Mutating a minibinder against a bacterial putative endonuclease domain

A tyrosine sits on a loop of the target, next to an arginine and close to a stretch of strands carrying both acidic and hydrophobic side chains. This was the binding site on a putative restriction endonuclease domain-containing protein from bacteria. Every structure and outcome here was computed, and none was measured.

Target sequence: MSKPYEELFGGEICLRPPPGPRHEEICKRLHDRVATSVGNGSVVQLLSPRTRIALSLDTEVAPDLTLVMAANQKPFLVVEIVSPEDHRWDTVTKKSLYEEIKIPRLWMVDPRYNNVEVYHAGQYGLTLKQILAVRDVLSDPLLPDFQYAMSELFKA

Starting binder: GMNFKTLKALIDRALKLVEEPRKKDEKGKEIYDLLEQLKRVVEDVEETGDEDDEEFGKRKAFKLLELIRQKLGASEEIEELAEEVEEELEQ

Co-folded model of the target and the binder:
């Protein structure tokens, strides 16, 4: 059974509700596929789901999926699977934090509409590049061995 | 408030306009796919009775419109339909 998890914002602990069954099913599918694609000895390392990462001295987030650069442990990709109860937290508040640290890649996975918003860091912040539907394939040039059909990610 | 009959009609007109370009090039295919997503979001917003779900759906719809307009360019016939969709969503 999944449990509540903690994030730190402005020095205050925020208790996040436990993820629901569909959220966790999608999370596991994505983690399994990414783990297969990044392999041992990769330049990136996949963290366990909701591992806390420090964004500043008083702010730590726990993304559903995090890839860090193996050499320096800096976040390269974060993925948030949008919770229906806290959708503004995921899509507005946390997005702003990721933008401040100039994270190279952010994926917002949306179980309600079965789509994925793909953001890339640019000169002026995170730029929305694509919204992938179930007939699309998720891929990224910076992850050359990763490709994932959205129909498999969102399968009932 | 929003008129869902008008919204769906505007989106269907836009889908019709992109039906042939969809078959010819990647740009047309991308716009068609974004419009189909927009239609599904509008249908879900129409069916929900929850204010938070409506807010979430409207934000998603605006993101889809932003991408559609980026790909369309300023002088295309569909741009006028996209503006009408945006105005109706803002009701």
């Amino acid at each position: 059974m999944s449990k509540p998890y903690e994030e730190l914002f402005g020095g205050e602990i925020c208790l996040r509700p436990p993820p629901g069954p569909r959220h966790e099913e999608i999370c596991k599918r994505l983690h399994d596929r990414v783990a297969t694609s990044v392999g041992n000895g990769s330049v990136v390392q996949l963290l366990s789901p909701r591992t806390r990462i420090a964004l500043s001295l008083d702010t730590e987030v726990a993304p559903d999926l995090t890839l860090v650069m193996a050499a320096n442990q800096k976040p390269f990709l974060v993925v948030e699977i949008v919770s229906p109860e806290d959708h503004r937290w995921d899509t507005v508040t946390k997005k702003s934090l990721y933008e401040e640290i100039k994270i190279p890649r952010l994926w917002m996975v949306d179980p309600r509409y079965n789509n994925v918003e793909v953001y890339h860091a640019g000169q002026y912040g995170l730029t929305l590049k694509q919204i992938l539907a179930v007939r699309d394939v998720l891929s990224d040039p910076l992850l050359p061995d990763f490709q994932y059909a959205m129909s498999e990610l969102f399968k009932a | 408030g929003m008129n869902f009959k008008t919204l769906k009609a505007l989106i269907d007109r836009a889908l019709k306009l992109v039906e042939e370009p969809r078959k010819k090039d990647e740009k047309g295919k991308e716009i068609y796919d974004l419009l189909e997503q927009l239609k599904r979001v509008v249908e879900d917003v129409e069916e929900t009775g929850d204010e938070d779900d409506e807010e979430f759906g409207k934000r998603k719809a605006f993101k889809l419109l932003e991408l559609i307009r980026q790909k369309l360019g300023a002088s295309e016939e569909i741009e006028e339909l996209a503006e009408e969709v945006e105005e109706e969503l803002e009701q």

The 91-residue binder faced the site with its second and third helices. Its Val41, Asp44 and Phe56 lay against that tyrosine, the target's Tyr113. Each trial mutated the best design so far, the parent, at several positions at once, so no mutation was tested alone. Of the residues named below, those up to 71 belong to the binder and those from 82 onward to the target.

In the first trial, Thr48Tyr/Lys63Glu sent predicted binding sharply downward, and the variant had no reliable placement on the target. Thr48, in a loop, had only grazed Arg112. Lys63, on helix 3, had rested on Leu128 and formed a salt bridge with Glu117, so reversing its charge probably turned an attraction into a repulsion.

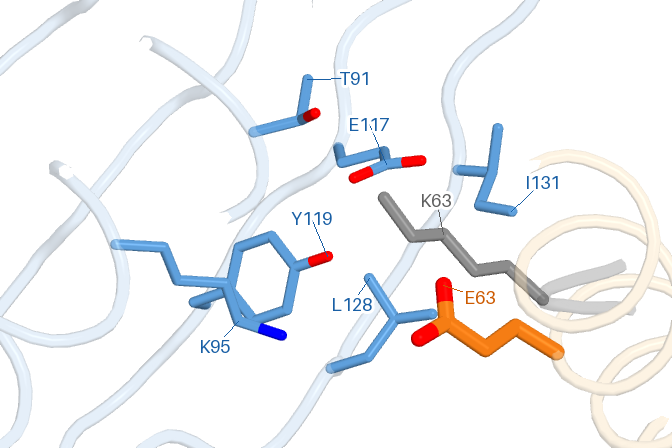
Lys63Glu near target Glu117, Tyr119 and Leu128, with the old side chain gray, the new one orange and target residues blue. Only one of the repeated predictions is pictured each time, with dashes for its possible hydrogen bonds; the description keeps to bonds found in a majority of the models.

Next came Glu55Lys/Phe56Asp, which tended to worsen modelled binding greatly and left the pose uncertain. On helix 3, Glu55 had paired with Arg88, while Phe56 had nestled among the target's Val82, His87, Asp110, Arg112 and Tyr113. Putting like charges beside Arg88 and Asp110, and removing a broad aromatic contact, could each have hurt.

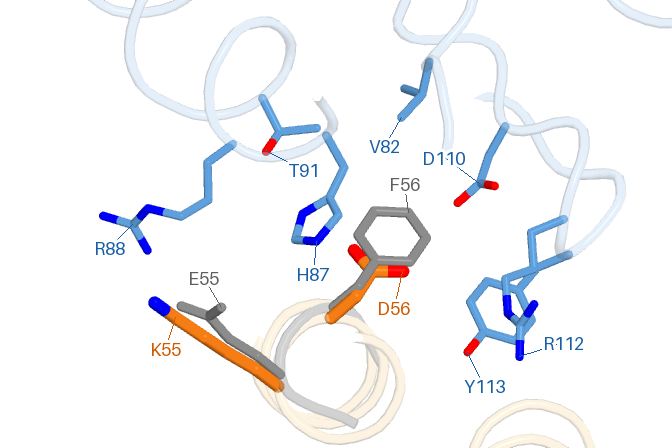
Glu55Lys/Phe56Asp, overlaid on the parent's pose, near target His87, Arg88, Asp110 and Tyr113.

By the model's reckoning, Lys29Gln/Glu55His was a stronger binder than the parent, and it became the new parent. Gln29, on helix 2, brushed Arg135, where the lysine had made no lasting contact. His55 gave up the salt bridge and only skimmed Arg88. Removing a positive charge near Arg135 may have helped, but the contacts did not really explain the gain.

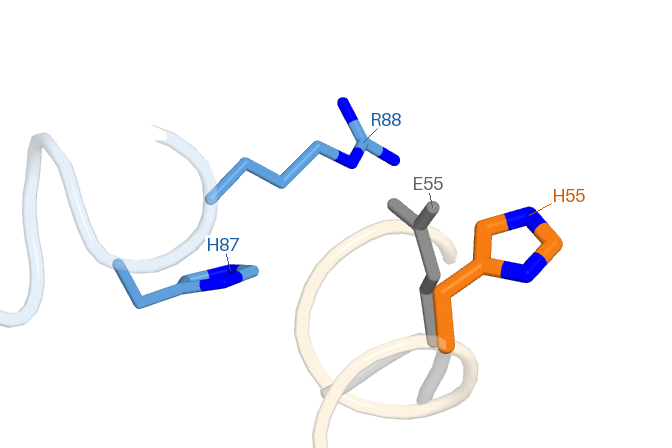
Glu55His beside target His87 and Arg88.

With Asp44Glu/Leu67Phe, predicted binding fell steeply. On helix 2, the longer Glu44 kept the salt bridge to Arg112 but lost the aspartate's hydrogen bond to Tyr113. On helix 3, Phe67 covered Leu128, Gln130 and Ile131 as leucine had, and also reached Lys129. The lost bond or the rigid ring may have been responsible, though these were modest changes for such a drop.

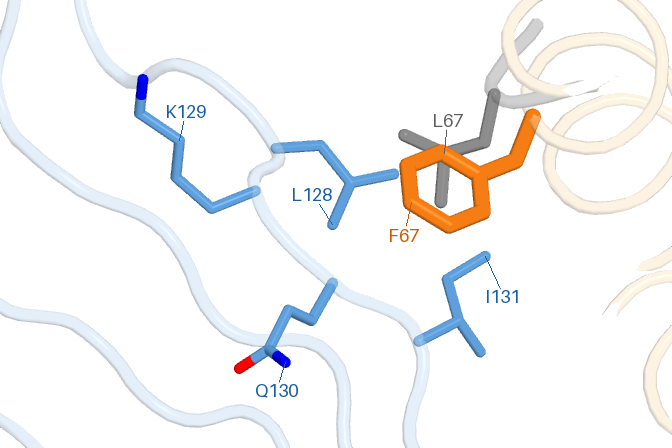
Leu67Phe against the target strand from Leu128 to Ile131.

The Gln29Asp/Gln37Tyr/Asp44Tyr/His55Glu trial tended to weaken computed binding severely, with no dependable pose. Gln37, on helix 2, had hydrogen-bonded to the backbone of Ile131 and leaned on Ala133, and Asp44 had held Arg112 and Tyr113. Bulky tyrosines seemed poor substitutes for these polar contacts. Positions 29 and 55 had touched the target only lightly.

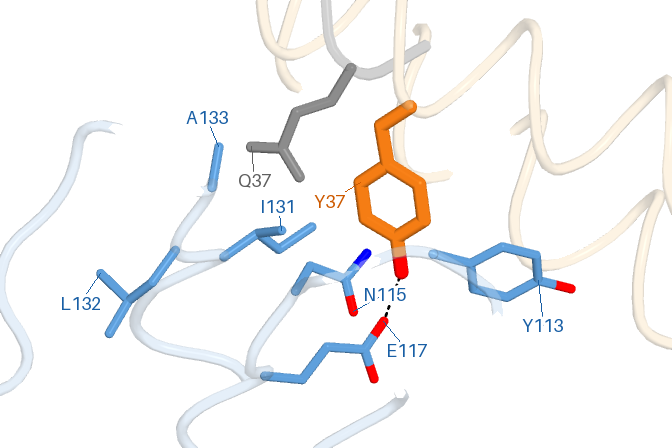
Gln37Tyr among target Tyr113, Asn115, Ile131 and Ala133.

Val41Ile/Asp53Asn was predicted to bind far more weakly than the parent. Ile41, on helix 2, lay against Tyr113 as valine had. Asn53, on helix 3, traded a salt bridge with Arg112 for hydrogen bonds to Arg112 and Tyr113. That exchange may have been unfavorable, or the extra methylene at 41 may have crowded the tyrosine.

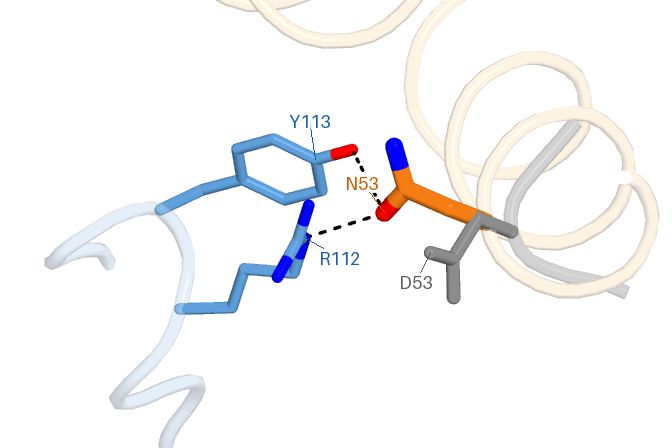
Asp53Asn beside target Arg112 and Tyr113.

Per the model, binding after Gln37Asn/Val45Ile/Asp52Tyr/Lys63His moved far downward, and the binder found no convincing position. Val45 and Asp52 had been peripheral, near Tyr113 and His87 respectively. The likelier causes were an asparagine too short to reproduce the Gln37 hydrogen bond and a mostly neutral histidine replacing the lysine at Glu117.

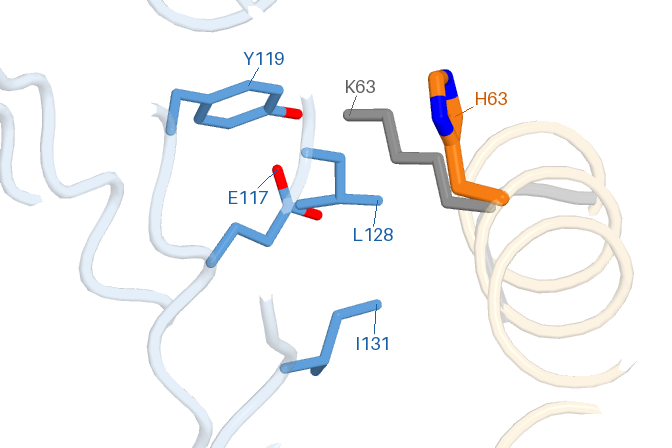
Lys63His, overlaid on the parent's pose, near target Glu117 and Leu128.

Leu34Met/Lys63Glu tended to worsen predicted binding drastically, again without a trustworthy pose. Leu34, on helix 2, had scarcely reached Ile131. Lys63Glu had now accompanied a large loss with two different partners, which strengthened the suspicion that the target's Glu117 disfavored an acid opposite it.

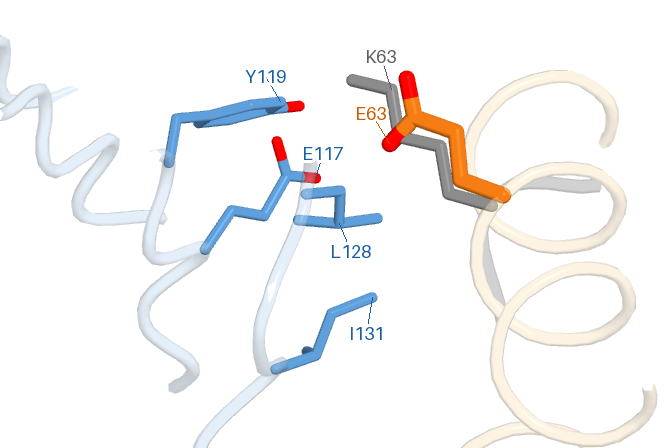
Lys63Glu, overlaid on the parent's pose, near target Glu117 and Tyr119.

The model made Asp33Ala/Glu36Arg/Phe56Ile/Leu67Arg a much weaker binder and could not place it with confidence. On helix 2, Ala33 removed a salt bridge partner for Arg135, and Arg36 put a like charge near it. Ile56 lacked the flat ring that had lain against His87 and Tyr113, and Arg67 brought charge to a largely hydrophobic contact. Any of these could have contributed.

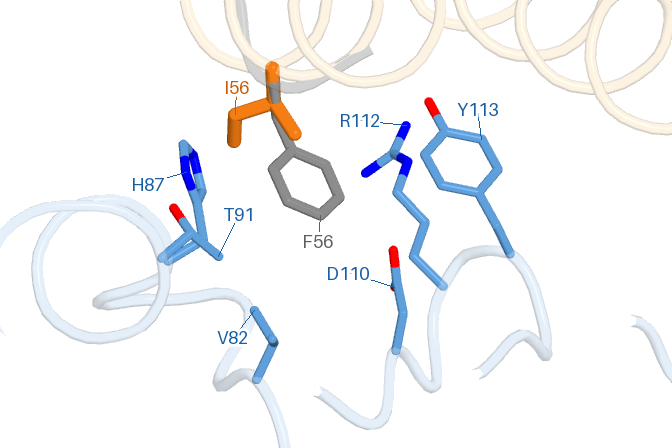
Phe56Ile, overlaid on the parent's pose, among target Val82, His87 and Tyr113.

After Asp53Ser/Phe56Met, computed binding dropped a long way and the pose was unresolved. Serine could not supply the salt bridge Asp53 had made with Arg112, and had little surface to offer instead. Methionine kept position 56 hydrophobic, but a flexible chain may have filled that hollow less well than a ring.

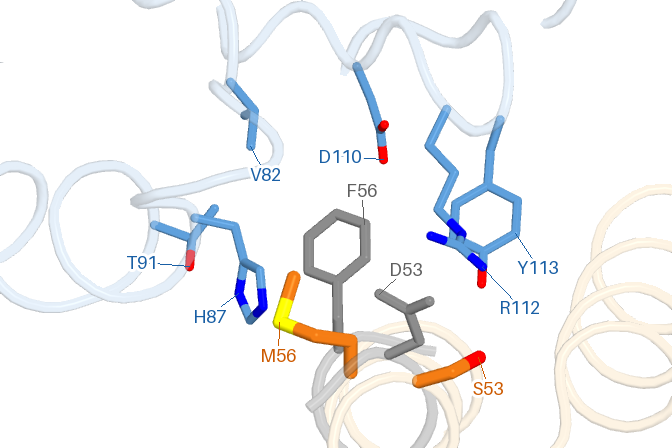
Asp53Ser/Phe56Met, overlaid on the parent's pose, near target His87, Arg112 and Tyr113.

Then came Gln29Lys/Asp33Glu/Thr48Ser/Lys71Arg, which tended to reduce modelled binding heavily and gave no settled pose. It restored the lysine near Arg135 and lengthened the acid that had paired with that arginine, perhaps spoiling the geometry. Thr48 and Lys71 had made little or no contact. Such mild substitutions did not readily account for the loss.

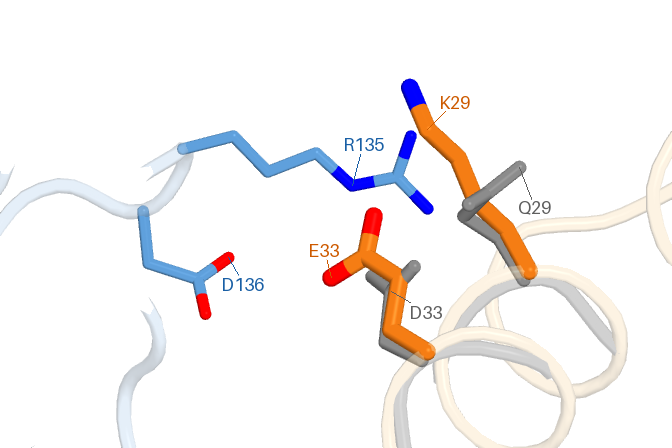
Gln29Lys/Asp33Glu, overlaid on the parent's pose, near target Arg135 and Asp136.

By the model's reckoning, Glu30Lys/Asp53Leu was a far stronger binder, and it took over as parent. Glu30, on helix 2, had made no steady contact, whereas Lys30 formed a salt bridge with Asp136 and a hydrogen bond to the Ile131 backbone. Leu53 gave up the salt bridge to Arg112 but still lay along that side chain and reached Pro84. Gln37 also gained a hydrogen bond to the Tyr113 backbone. An acid was therefore not essential at 53, where hydrophobic bulk could apparently serve, although Lys30 may have supplied much of the gain.

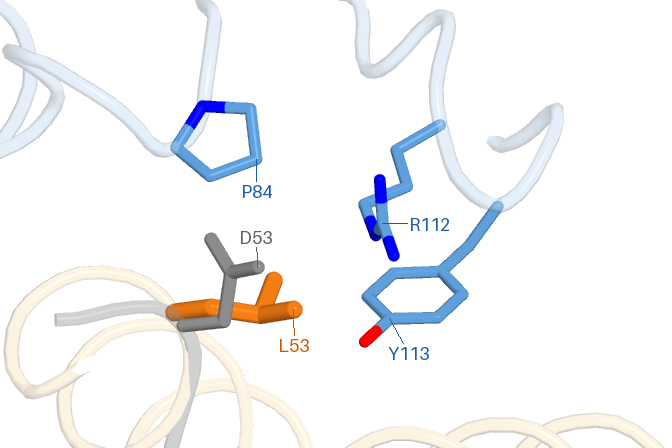
Asp53Leu beside target Pro84, Arg112 and Tyr113.

Lys30Leu/Gln37His pushed predicted binding far below that of the new parent, leaving no credible pose. Leucine could make neither of the polar contacts of Lys30. Histidine probably could not copy the glutamine amide, which had hydrogen-bonded to both Asn115 and the Tyr113 backbone.

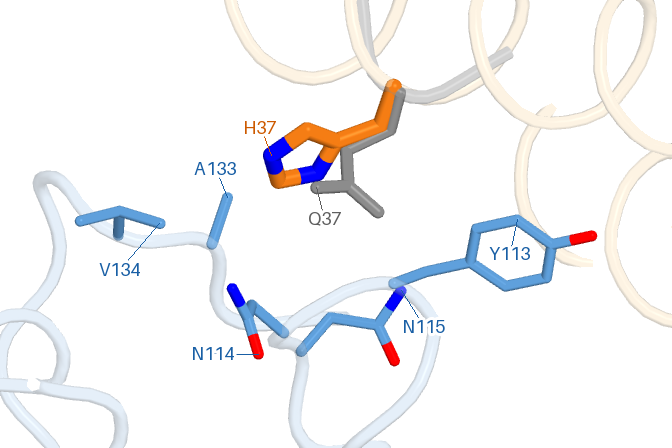
Gln37His, overlaid on the parent's pose, near target Tyr113, Asn115 and Ala133.

Ala9Ser/Lys63Arg tended to leave predicted binding alone, and the parent was kept. Position 9, on helix 1, made no steady contact either way. Arg63 preserved the Glu117 salt bridge and the packing on Leu128, though not the lysine's hydrogen bond to Tyr119. Elsewhere, His55 gained a hydrogen bond to His87 and Lys60 stopped packing against Asn115. A long positive side chain seemed to be what mattered at 63.

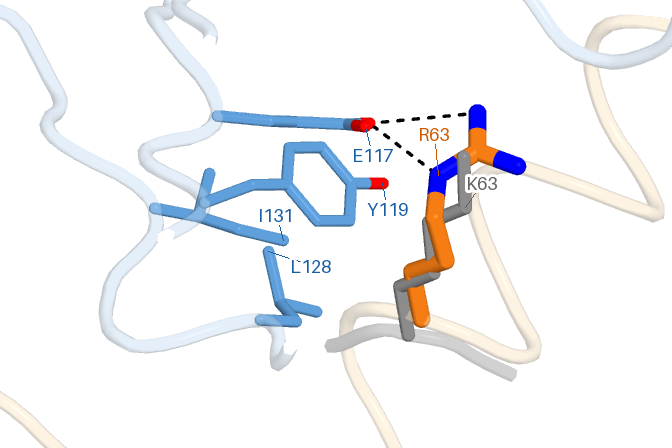
Lys63Arg near target Glu117, Tyr119 and Leu128.

The Asp44Ser/Leu53Ala/Leu67Arg/Lys71Phe variant was computed to be a far weaker binder, with no well-defined pose. It shrank the side chains on both sides of the helix 2 to helix 3 turn that had engaged Arg112, and put a charge in place of the leucine against Leu128 and Ile131. Phe71 also could not make the lysine's hydrogen bond to the Leu128 backbone. The damage may well have been cumulative.

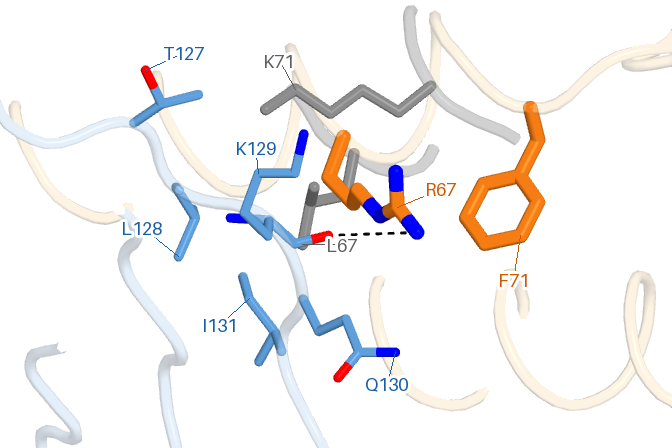
Leu67Arg/Lys71Phe along the target strand from Thr127 to Ile131.

Per the model, binding after Gln37Ala/Glu66Pro moved downward. Ala37 touched Tyr113 but lost the glutamine's hydrogen bonds. Glu66 had only skirted Leu128, but a proline there could have distorted helix 3. The interface shifted: Leu34 gained packing on Ile131 and Ala133, and Arg59 on Val92, while Asp44 lost its packing on Tyr113 and Leu53 its packing on Pro84.

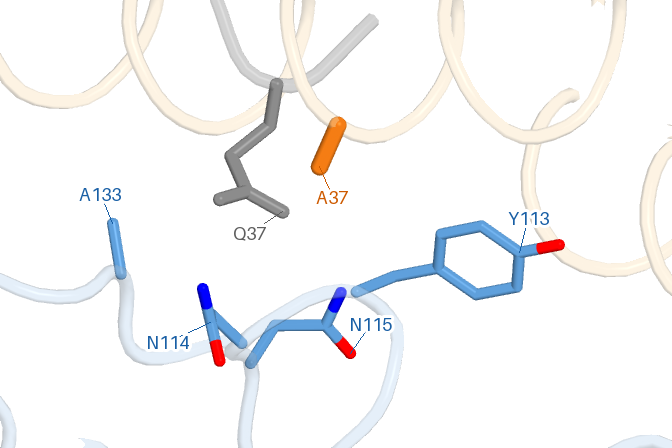
Gln37Ala near target Tyr113, Asn115 and Ala133.

His55Asp/Glu66Phe/Leu67Met/Gln70Lys, all on helix 3, tended to improve predicted binding and was carried forward. Where histidine had just brushed His87, Asp55 packed against it, hydrogen-bonded to it and formed a salt bridge with Arg88. Met67 kept the leucine's contacts and added Lys129, and Leu34 settled onto Ile131. Phe66 remained marginal and Lys70 made no steady contact. Asp55 looked the likeliest contributor, perhaps through His87, since the earlier Glu55 had also paired with Arg88. Reaching Lys129 was no guarantee, as Phe67 had done so in a weaker variant.

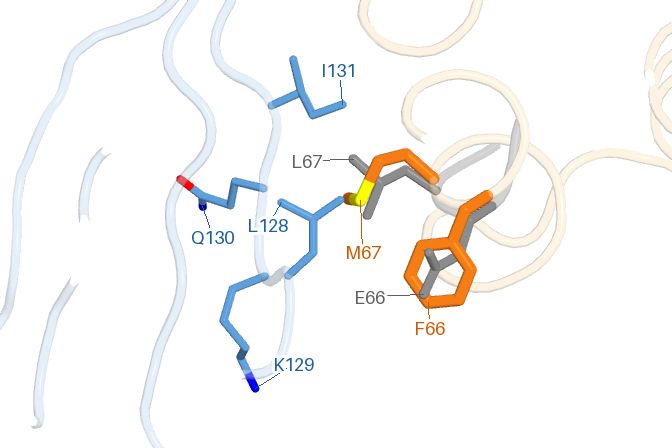
Glu66Phe/Leu67Met by the target strand from Leu128 to Ile131.

That variant was the best of the run, with a confidently modelled interface and far better predicted binding than the start. It carried Lys29Gln/Glu30Lys/Asp53Leu/Glu55Asp/Glu66Phe/Leu67Met/Gln70Lys.

Final binder: GMNFKTLKALIDRALKLVEEPRKKDEKGQKIYDLLEQLKRVVEDVEETGDEDLEDFGKRKAFKLLFMIRKKLGASEEIEELAEEVEEELEQ

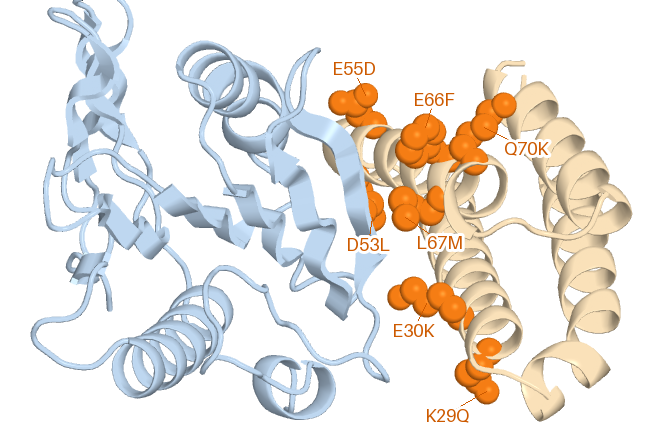
The final complex, with the target pale blue, the binder pale orange and the side chains that differ from the start as orange spheres.

For this target, the predictions favored a hydrophobic center: an aromatic ring at binder position 56 against His87 and Tyr113, valine at 41 on Tyr113, and leucine at 53 over Pro84 and Arg112. They also favored aliphatic side chains along the strand from Leu128 to Ile131, with leucines at 34 and 64 and methionine or leucine at 67.

Around these, the favored designs matched the target's charges: Lys30 to Asp136, Lys60 to Asp110 and Glu117, and lysine or arginine at 63 to Glu117, with aspartates at 33, 44 and 55 facing Arg135, Arg112 and Arg88. Glutamine at 37 supplied hydrogen bonds to Asn115 and the Tyr113 backbone. With the caveat that mutations always came in groups, the predictions argued against an acid or histidine at 63, arginine at 67, a proline within helix 3, and replacing Gln37, Asp44 or Phe56, even with close chemical relatives.